Mutations in a minibinder against an ABC-type transport auxiliary lipoprotein

The target was an ABC-type transport auxiliary lipoprotein component domain-containing protein from Acetobacteraceae, with the sequence: MRVLPLTVSAFMLVTLSGCASPPLRFYTLGAPAISHDDSTLPANAPVIAIARVNLPDYLDTQDMIVRDGSQLERSASGRWGSRLSQGITDLITAHLAKSWPSCLVTTQSQSITTPDVRLVINITRLDLDSQGQGTLEADWAFVPRDENHPVLKNRGIFSVRGAVSSDMENADLTRNLVQQLASRLAQTQPTP

The starting design was a minibinder of 63 residues: SEPLTDEEYERFIPQFREIMHNMYGMNDEEFAEYLKTPEGRKEFADMIDFNQQMARLMYGKRQ

Co-folded model of the target and the binder:
Amino acid sequence: MRVLPLTVSAFMLVTLSGCASPPLRFYTLGAPAISHDDSTLPANAPVIAIARVNLPDYLDTQDMIVRDGSQLERSASGRWGSRLSQGITDLITAHLAKSWPSCLVTTQSQSITTPDVRLVINITRLDLDSQGQGTLEADWAFVPRDENHPVLKNRGIFSVRGAVSSDMENADLTRNLVQQLASRLAQTQPTP
Amino acid sequence: SEPLTDEEYERFIPQFREIMHNMYGMNDEEFAEYLKTPEGRKEFADMIDFNQQMARLMYGKRQ
């Protein structure tokens, strides 16, 4: 007669069945940290300060989101590298700094440095749907320091179509929409 | 603010039309009628004044 059957193996298999999900990947909108060579601008260069963009609360996270009708799907595999409002603000600031090279374009006003113009951006919609339609709706205002000058307000709706089946594609479509907005904002620069 | 030439004035009309379209959904006929009103003329003048300020900031004080 053989001695005891071993049941330990069945117990070990049960404890290992809960293996972890694939590791998360982090995405940026492609803008490096805002880096200006401020030493090349004169001390009296105009200062344009870009306020942190306003987003709908559900978007202002690190979650990468796709809309499916009235449902919102969070990616299980990808996140933004920072809060989405921060990443959008950084991308717009970098774009405008290139478009307005004679100005100091910053994402932050210091209390001792009053900007000549503040740019306030309200993104009211940023949807990537499961059908590959991307939509960004925004309004914005250029607010001069001198209150005797008027505020310039505008709105825009921006669209892109593309695959949305991966986190990389989500990031690509989101970047495209934000770049369209930034290009429209840059058109406020008058010619001499 | 500096006086505008007739050419510079006309150059701003397309920009103002775009803003009125984007902000209020005005088509071209509605825009033409709005520009005749005191409110439309004031908003247009305000847009021009903003653009003159921006030009002065960006180009006029580099010396």

The site comprised target strands carrying I48, F142, P144 and L152 to R155, a helix carrying R184 and T188, and several loops, including those at W100, D116, H149 and Q189 to P192. Helix 3 of the binder supplied most of the starting contacts, while helix 1 lay chiefly against target K153 to R155. All structures and effects on binding reported here were computed, not measured. A script chose the mutations, and each candidate was built from, and compared with, the best design so far.

The first candidate carried Q53Y in helix 3, where the glutamine had rested against target H149. The model predicted improved binding, and the mutation was kept. The tyrosine retained H149, reached target P144 and formed a hydrogen bond to the backbone of target D116, while binder F50 also gained contact with P144. A ring tipped with a hydroxyl probably suited this spot because it could both cover nonpolar surface and satisfy a backbone group.

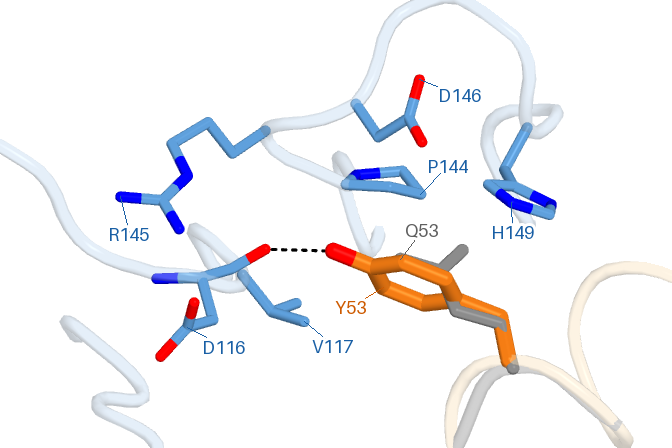
Q53Y near target D116, P144 and H149, with the old side chain in gray, the new one in orange and target residues in blue. Here and below, any dashes link polar atoms that lie close in one sampled model; the discussion ignores those that don't recur across predictions.

D46P replaced a helix 3 aspartate that lay against target P150. Judged against the best design so far, the candidate's predicted hold was far looser, and it was discarded. The proline only grazed target P150 to L152, the binder shifted, and binder N22 lost its hydrogen bond to target N154. Proline lacks a backbone amide hydrogen and may have distorted the helix.

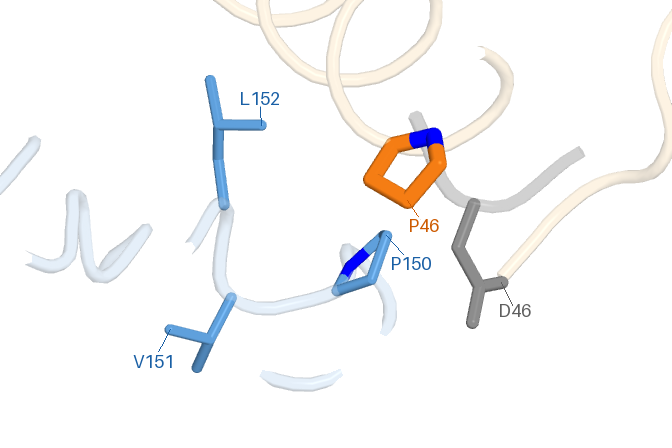
D46P beside target P150, V151 and L152.

M58F altered a methionine near the end of helix 3 that touched target W100, Q189 and P190 and made a backbone hydrogen bond to target S102. Predicted binding went up, and F58 was carried forward with Y53. The phenylalanine gave up the hydrogen bond but kept the other neighbours and added target I48 and C103. Its broad, rigid ring probably filled this largely hydrophobic pocket more completely.

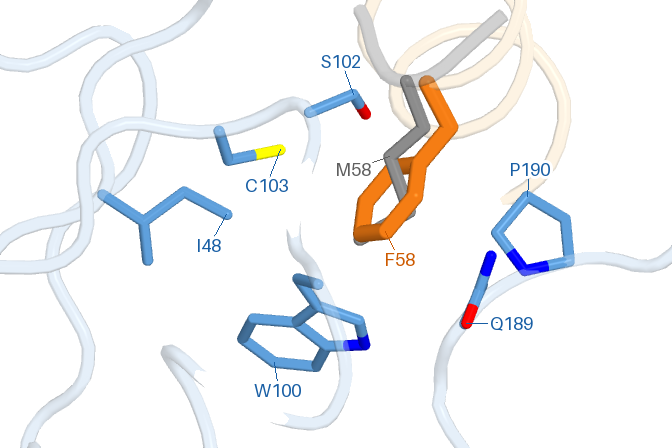
M58F among target I48, W100, S102, C103, Q189 and P190.

Two mutations were then made together, M23I and F58R. Binder M23 in helix 1 had lain along target K153 to R155, and F58 had occupied the pocket by target W100. The computed outcome was a steep decline in binding, and neither was kept. The isoleucine lost R155, while the arginine held only target C103 and a hydrogen bond to target Q189. A charge in nonpolar surroundings was a plausible cause, although the two effects could not be separated.

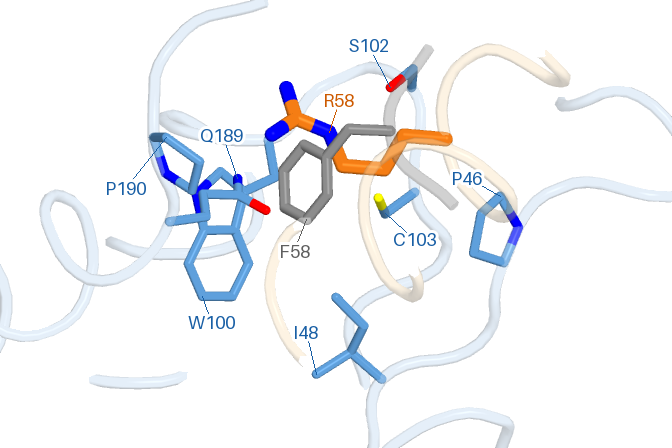
F58R with target I48, W100, C103 and Q189.

D49E lengthened a helix 3 aspartate that hydrogen-bonded to target H149 and touched target P150. With this mutation, the binder was predicted to hold the target about as firmly, so D49 stayed. The glutamate kept P150 but lost the hydrogen bond, which suggested that this bond contributed little.

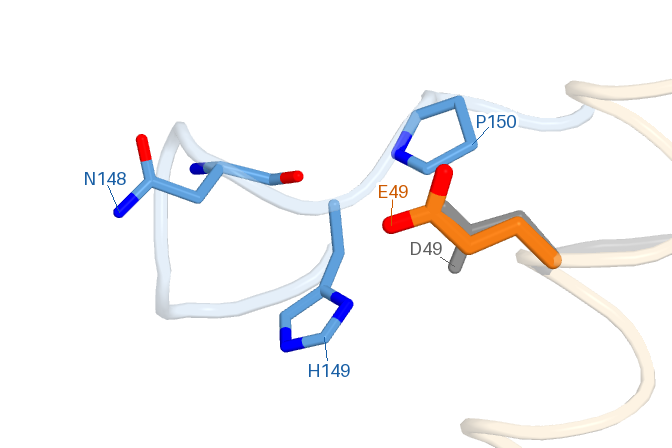
D49E beside target N148, H149 and P150.

Another candidate paired D49E with the reversion Y53Q. Binder D49 had contacted target H149 and P150, and Y53 had bridged target D116, P144 and H149. This binder ended up binding much worse in the model and was rejected. The glutamine still touched P144 and H149, but the hydrogen bonds to D116 and H149 were both gone. Since D49E alone had made little difference, removal of the tyrosine was the likely cause.

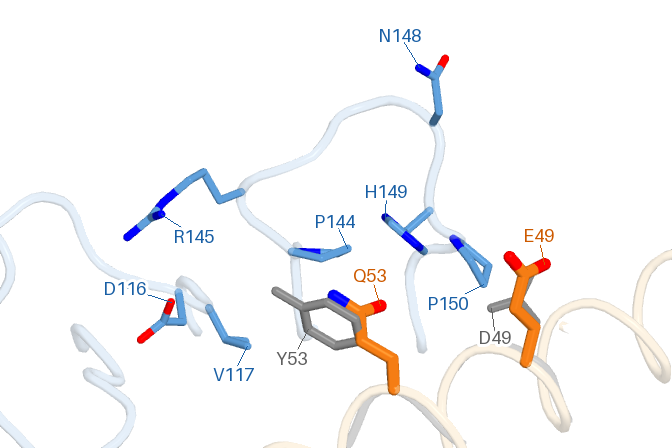
Y53Q and D49E with target D116, P144, H149 and P150.

F58D put an aspartate in place of the ring that touched target I48, W100, C103, Q189 and P190. The calculation indicated severely impaired binding, and F58 was retained. The aspartate made a hydrogen bond to target S102 but none of the ring's contacts, and binder A55 and Y59 lost interactions with P190. One polar bond apparently could not repay the lost hydrophobic burial.

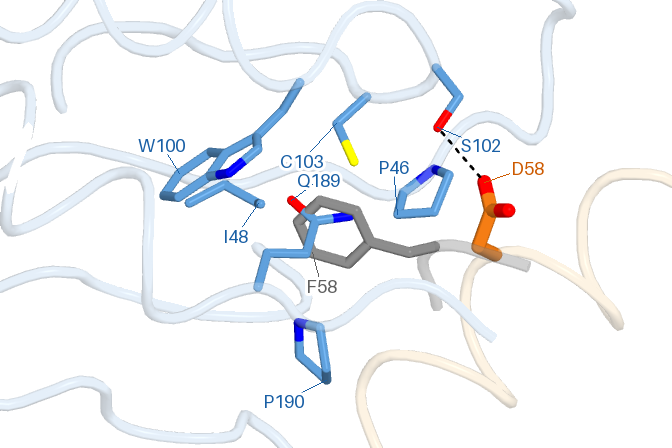
F58D among target I48, W100, S102 and P190.

F58S exchanged the same ring, seated between target I48, W100 and P190, for serine. Relative to the best design so far, the modelled hold was much looser, and the candidate was set aside. The serine merely brushed target P46 and P190. Because it was uncharged, the result suggested that leaving the pocket unfilled was costly in itself.

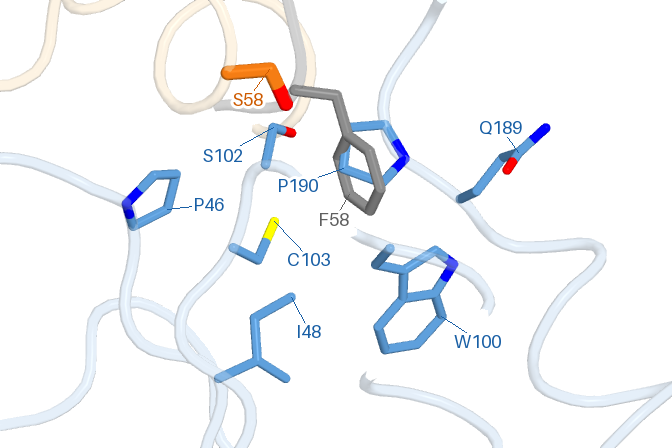
F58S with target P46, I48, W100 and P190.

Y59Q changed the adjacent binder tyrosine, which lay against target P190 and P192 and hydrogen-bonded to target Q189 and the P190 backbone. Predicted binding went down, and Y59 remained. The glutamine found no lasting contact with the target. It probably lacked the flat surface that allows an aromatic ring to stack against prolines.

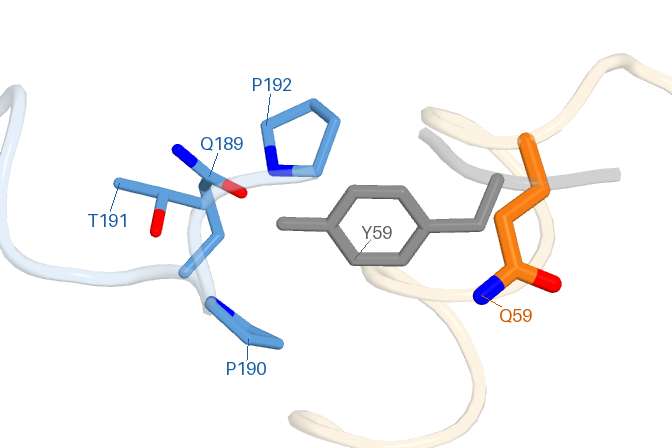
Y59Q along target Q189 to P192.

F50V and F58S were introduced together in helix 3. Binder F50 had nestled among target F142, P144, L152 and T188, and F58 in the pocket by target W100. The result was a sharp decline in predicted binding, and the pair was dropped. The model could not place this binder reliably, so no new contacts could be assigned. F58S alone had still allowed a defined placement, which hinted that F50 was a second anchor.

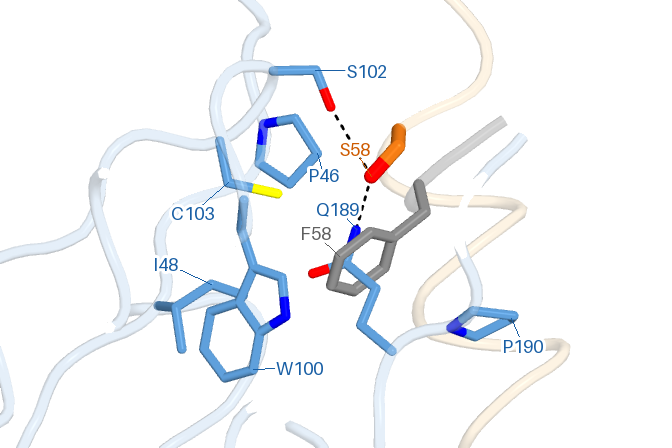
The F58S mutation of the pair, with target I48, W100, C103 and P190.

D46F placed an aromatic ring where the binder's aspartate had met target P150. With it, the binder was expected to hold the target far less firmly, and D46 was kept. The phenylalanine touched the same proline, and the contacts did not explain the loss.

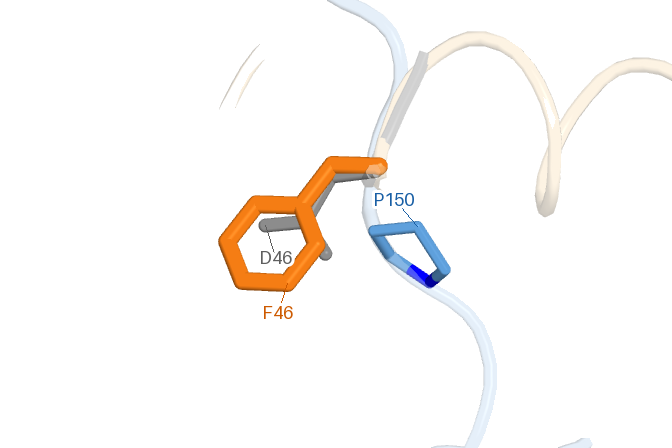
D46F beside target P150.

M54V and A55G changed neighbouring helix 3 residues that both rested on target P190. The binder ended up with much worse predicted binding, and neither mutation was adopted. The valine kept P190, the glycine scarcely reached it, and binder Y53 lost its hydrogen bond to target D116. Both new residues favor helices less than those they replaced, so either or both may have unsettled helix 3.

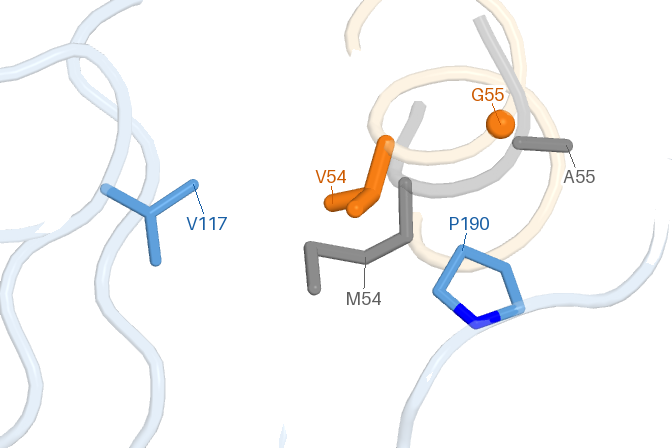
M54V and A55G with target V117 and P190.

I19Y and Y59W involved both contacting helices. Binder I19 had only skimmed target L152 to N154, whereas Y59 had engaged target Q189, P190 and P192. The model returned greatly impaired binding, and the candidate was discarded. The new tyrosine met L152 and N154 and bonded to the backbone of target K153, but binder N22 lost its contacts with target N154 and R155. The tryptophan covered P190 to P192 without the hydrogen bonds of Y59. Either loss could have outweighed the added contacts.

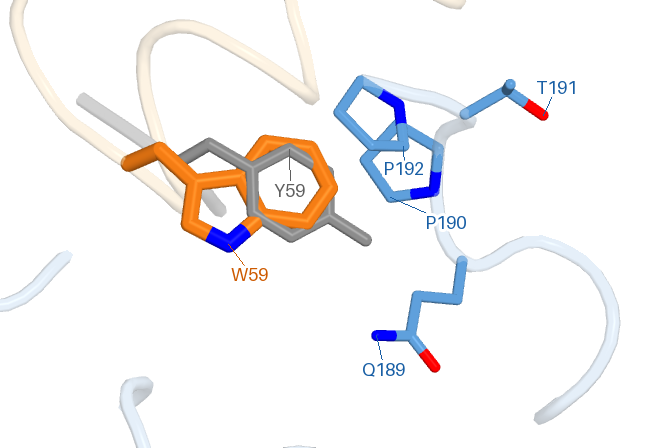
Y59W along target Q189 to P192.

N22W replaced the helix 1 asparagine that hydrogen-bonded to target N154 and leaned on target R155. Compared with the best design so far, the computed hold was far looser, and N22 stayed. No dependable binding position emerged. Tryptophan may have been too bulky for a position so close to the target strand.

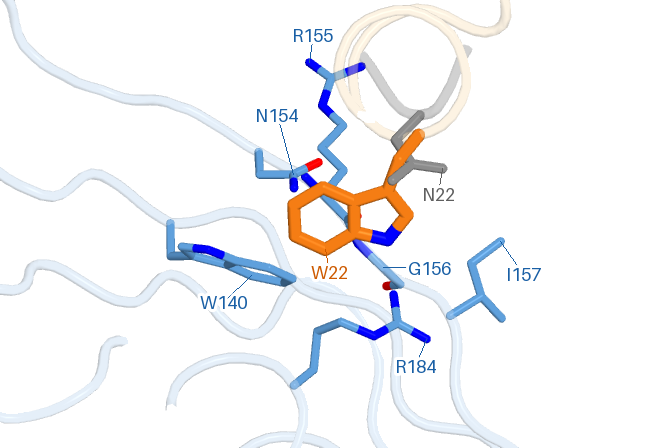
N22W laid onto the earlier design's pose, with target W140, N154, R155 and R184.

I19S was combined with D46I, at binder positions that had lightly touched target L152 to N154 and rested on target P150, respectively. Predicted binding fell steeply, and both were rejected. The serine hydrogen-bonded to N154, while binder N22 lost its own bond to that residue, and the isoleucine still touched P150. Disturbance of helix 1 and removal of the aspartate were both plausible causes.

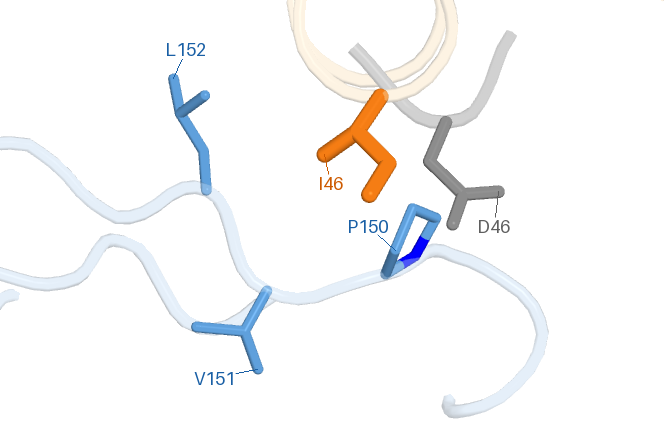
D46I beside target P150, V151 and L152.

M47Y and N51M were made together in helix 3, where M47 had contacted target L152 and N51 had hardly reached target P190. The computed outcome was an improvement in binding, and both joined the best design so far. The tyrosine stayed on L152, and the new methionine settled against P190. A longer nonpolar side chain may have suited the proline better than an amide did, but neither mutation was tested alone.

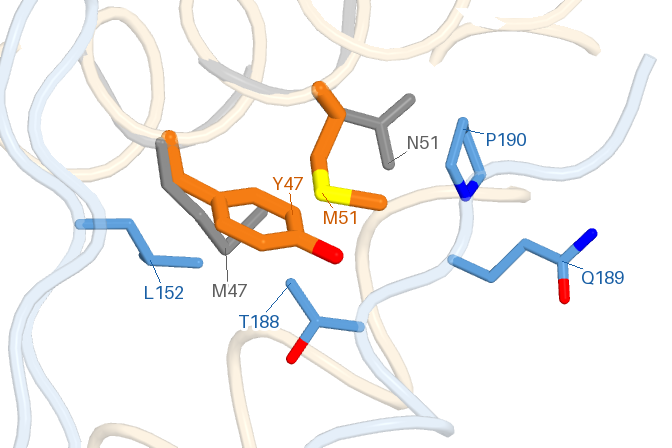
N51M and M47Y with target L152, T188, Q189 and P190.

F58G, made in this new background, removed the side chain that contacted target I48, W100, C103, Q189 and P190. With glycine, the modelled binder held the target far less firmly, and the mutation was not kept. The position made no persistent contact, and binder Y59 lost target T191, P192 and its hydrogen bond to the P190 backbone. The ring therefore seemed both to fill the pocket and to steady its neighbour.

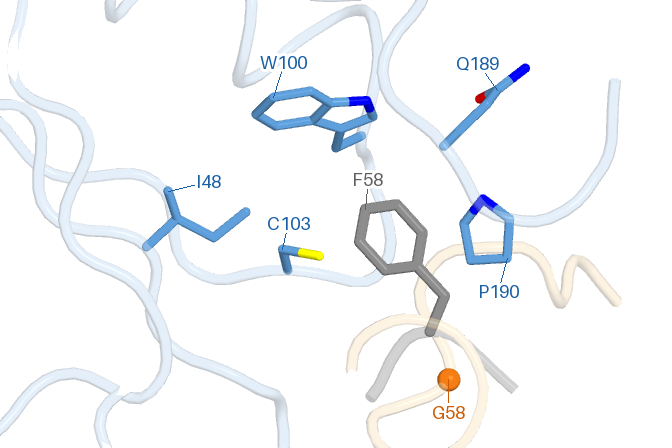
F58G among target I48, W100, C103, Q189 and P190.

The best design overall carried M47Y, N51M, Q53Y and M58F, had a confidently modelled interface, and was predicted to bind far better than the starting design. Its sequence was: SEPLTDEEYERFIPQFREIMHNMYGMNDEEFAEYLKTPEGRKEFADYIDFMQYMARLFYGKRQ

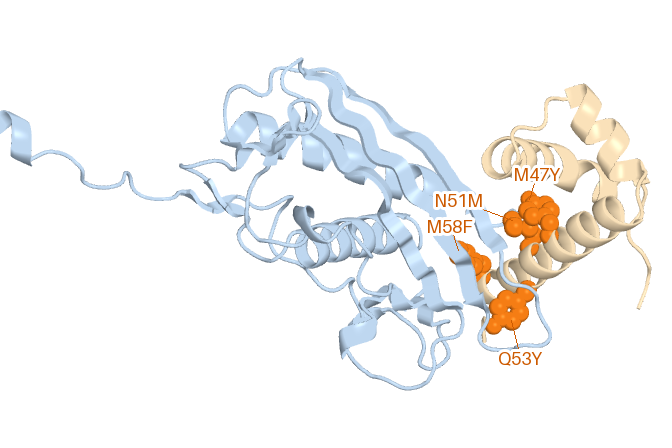
The whole final complex, with the target in pale blue, the binder in pale orange and the side chains that differ from the start as orange spheres.

Taken together, the predictions favored a binder that presented aromatic side chains along helix 3. The clearest preference was for phenylalanine at binder position 58, in the pocket formed by target I48, W100, C103, Q189 and P190. Tyrosine was preferred to glutamine at binder positions 53 and 59, where it combined contact with a target proline and a hydrogen bond to the target backbone. Evidence from paired mutations, and thus less certain, supported binder F50 against target F142 and L152, binder Y47 on L152, and binder M51, M54 and A55 around target P190.

The predictions also favored keeping the small polar binder residue N22 beside target N154, and aspartate at binder position 46, although the reason for the latter was unclear. Binder position 49 accepted either acidic residue. They argued against small or charged side chains at binder position 58, tryptophan at 22, proline or hydrophobic replacements at 46, and mutations likely to weaken helix 3.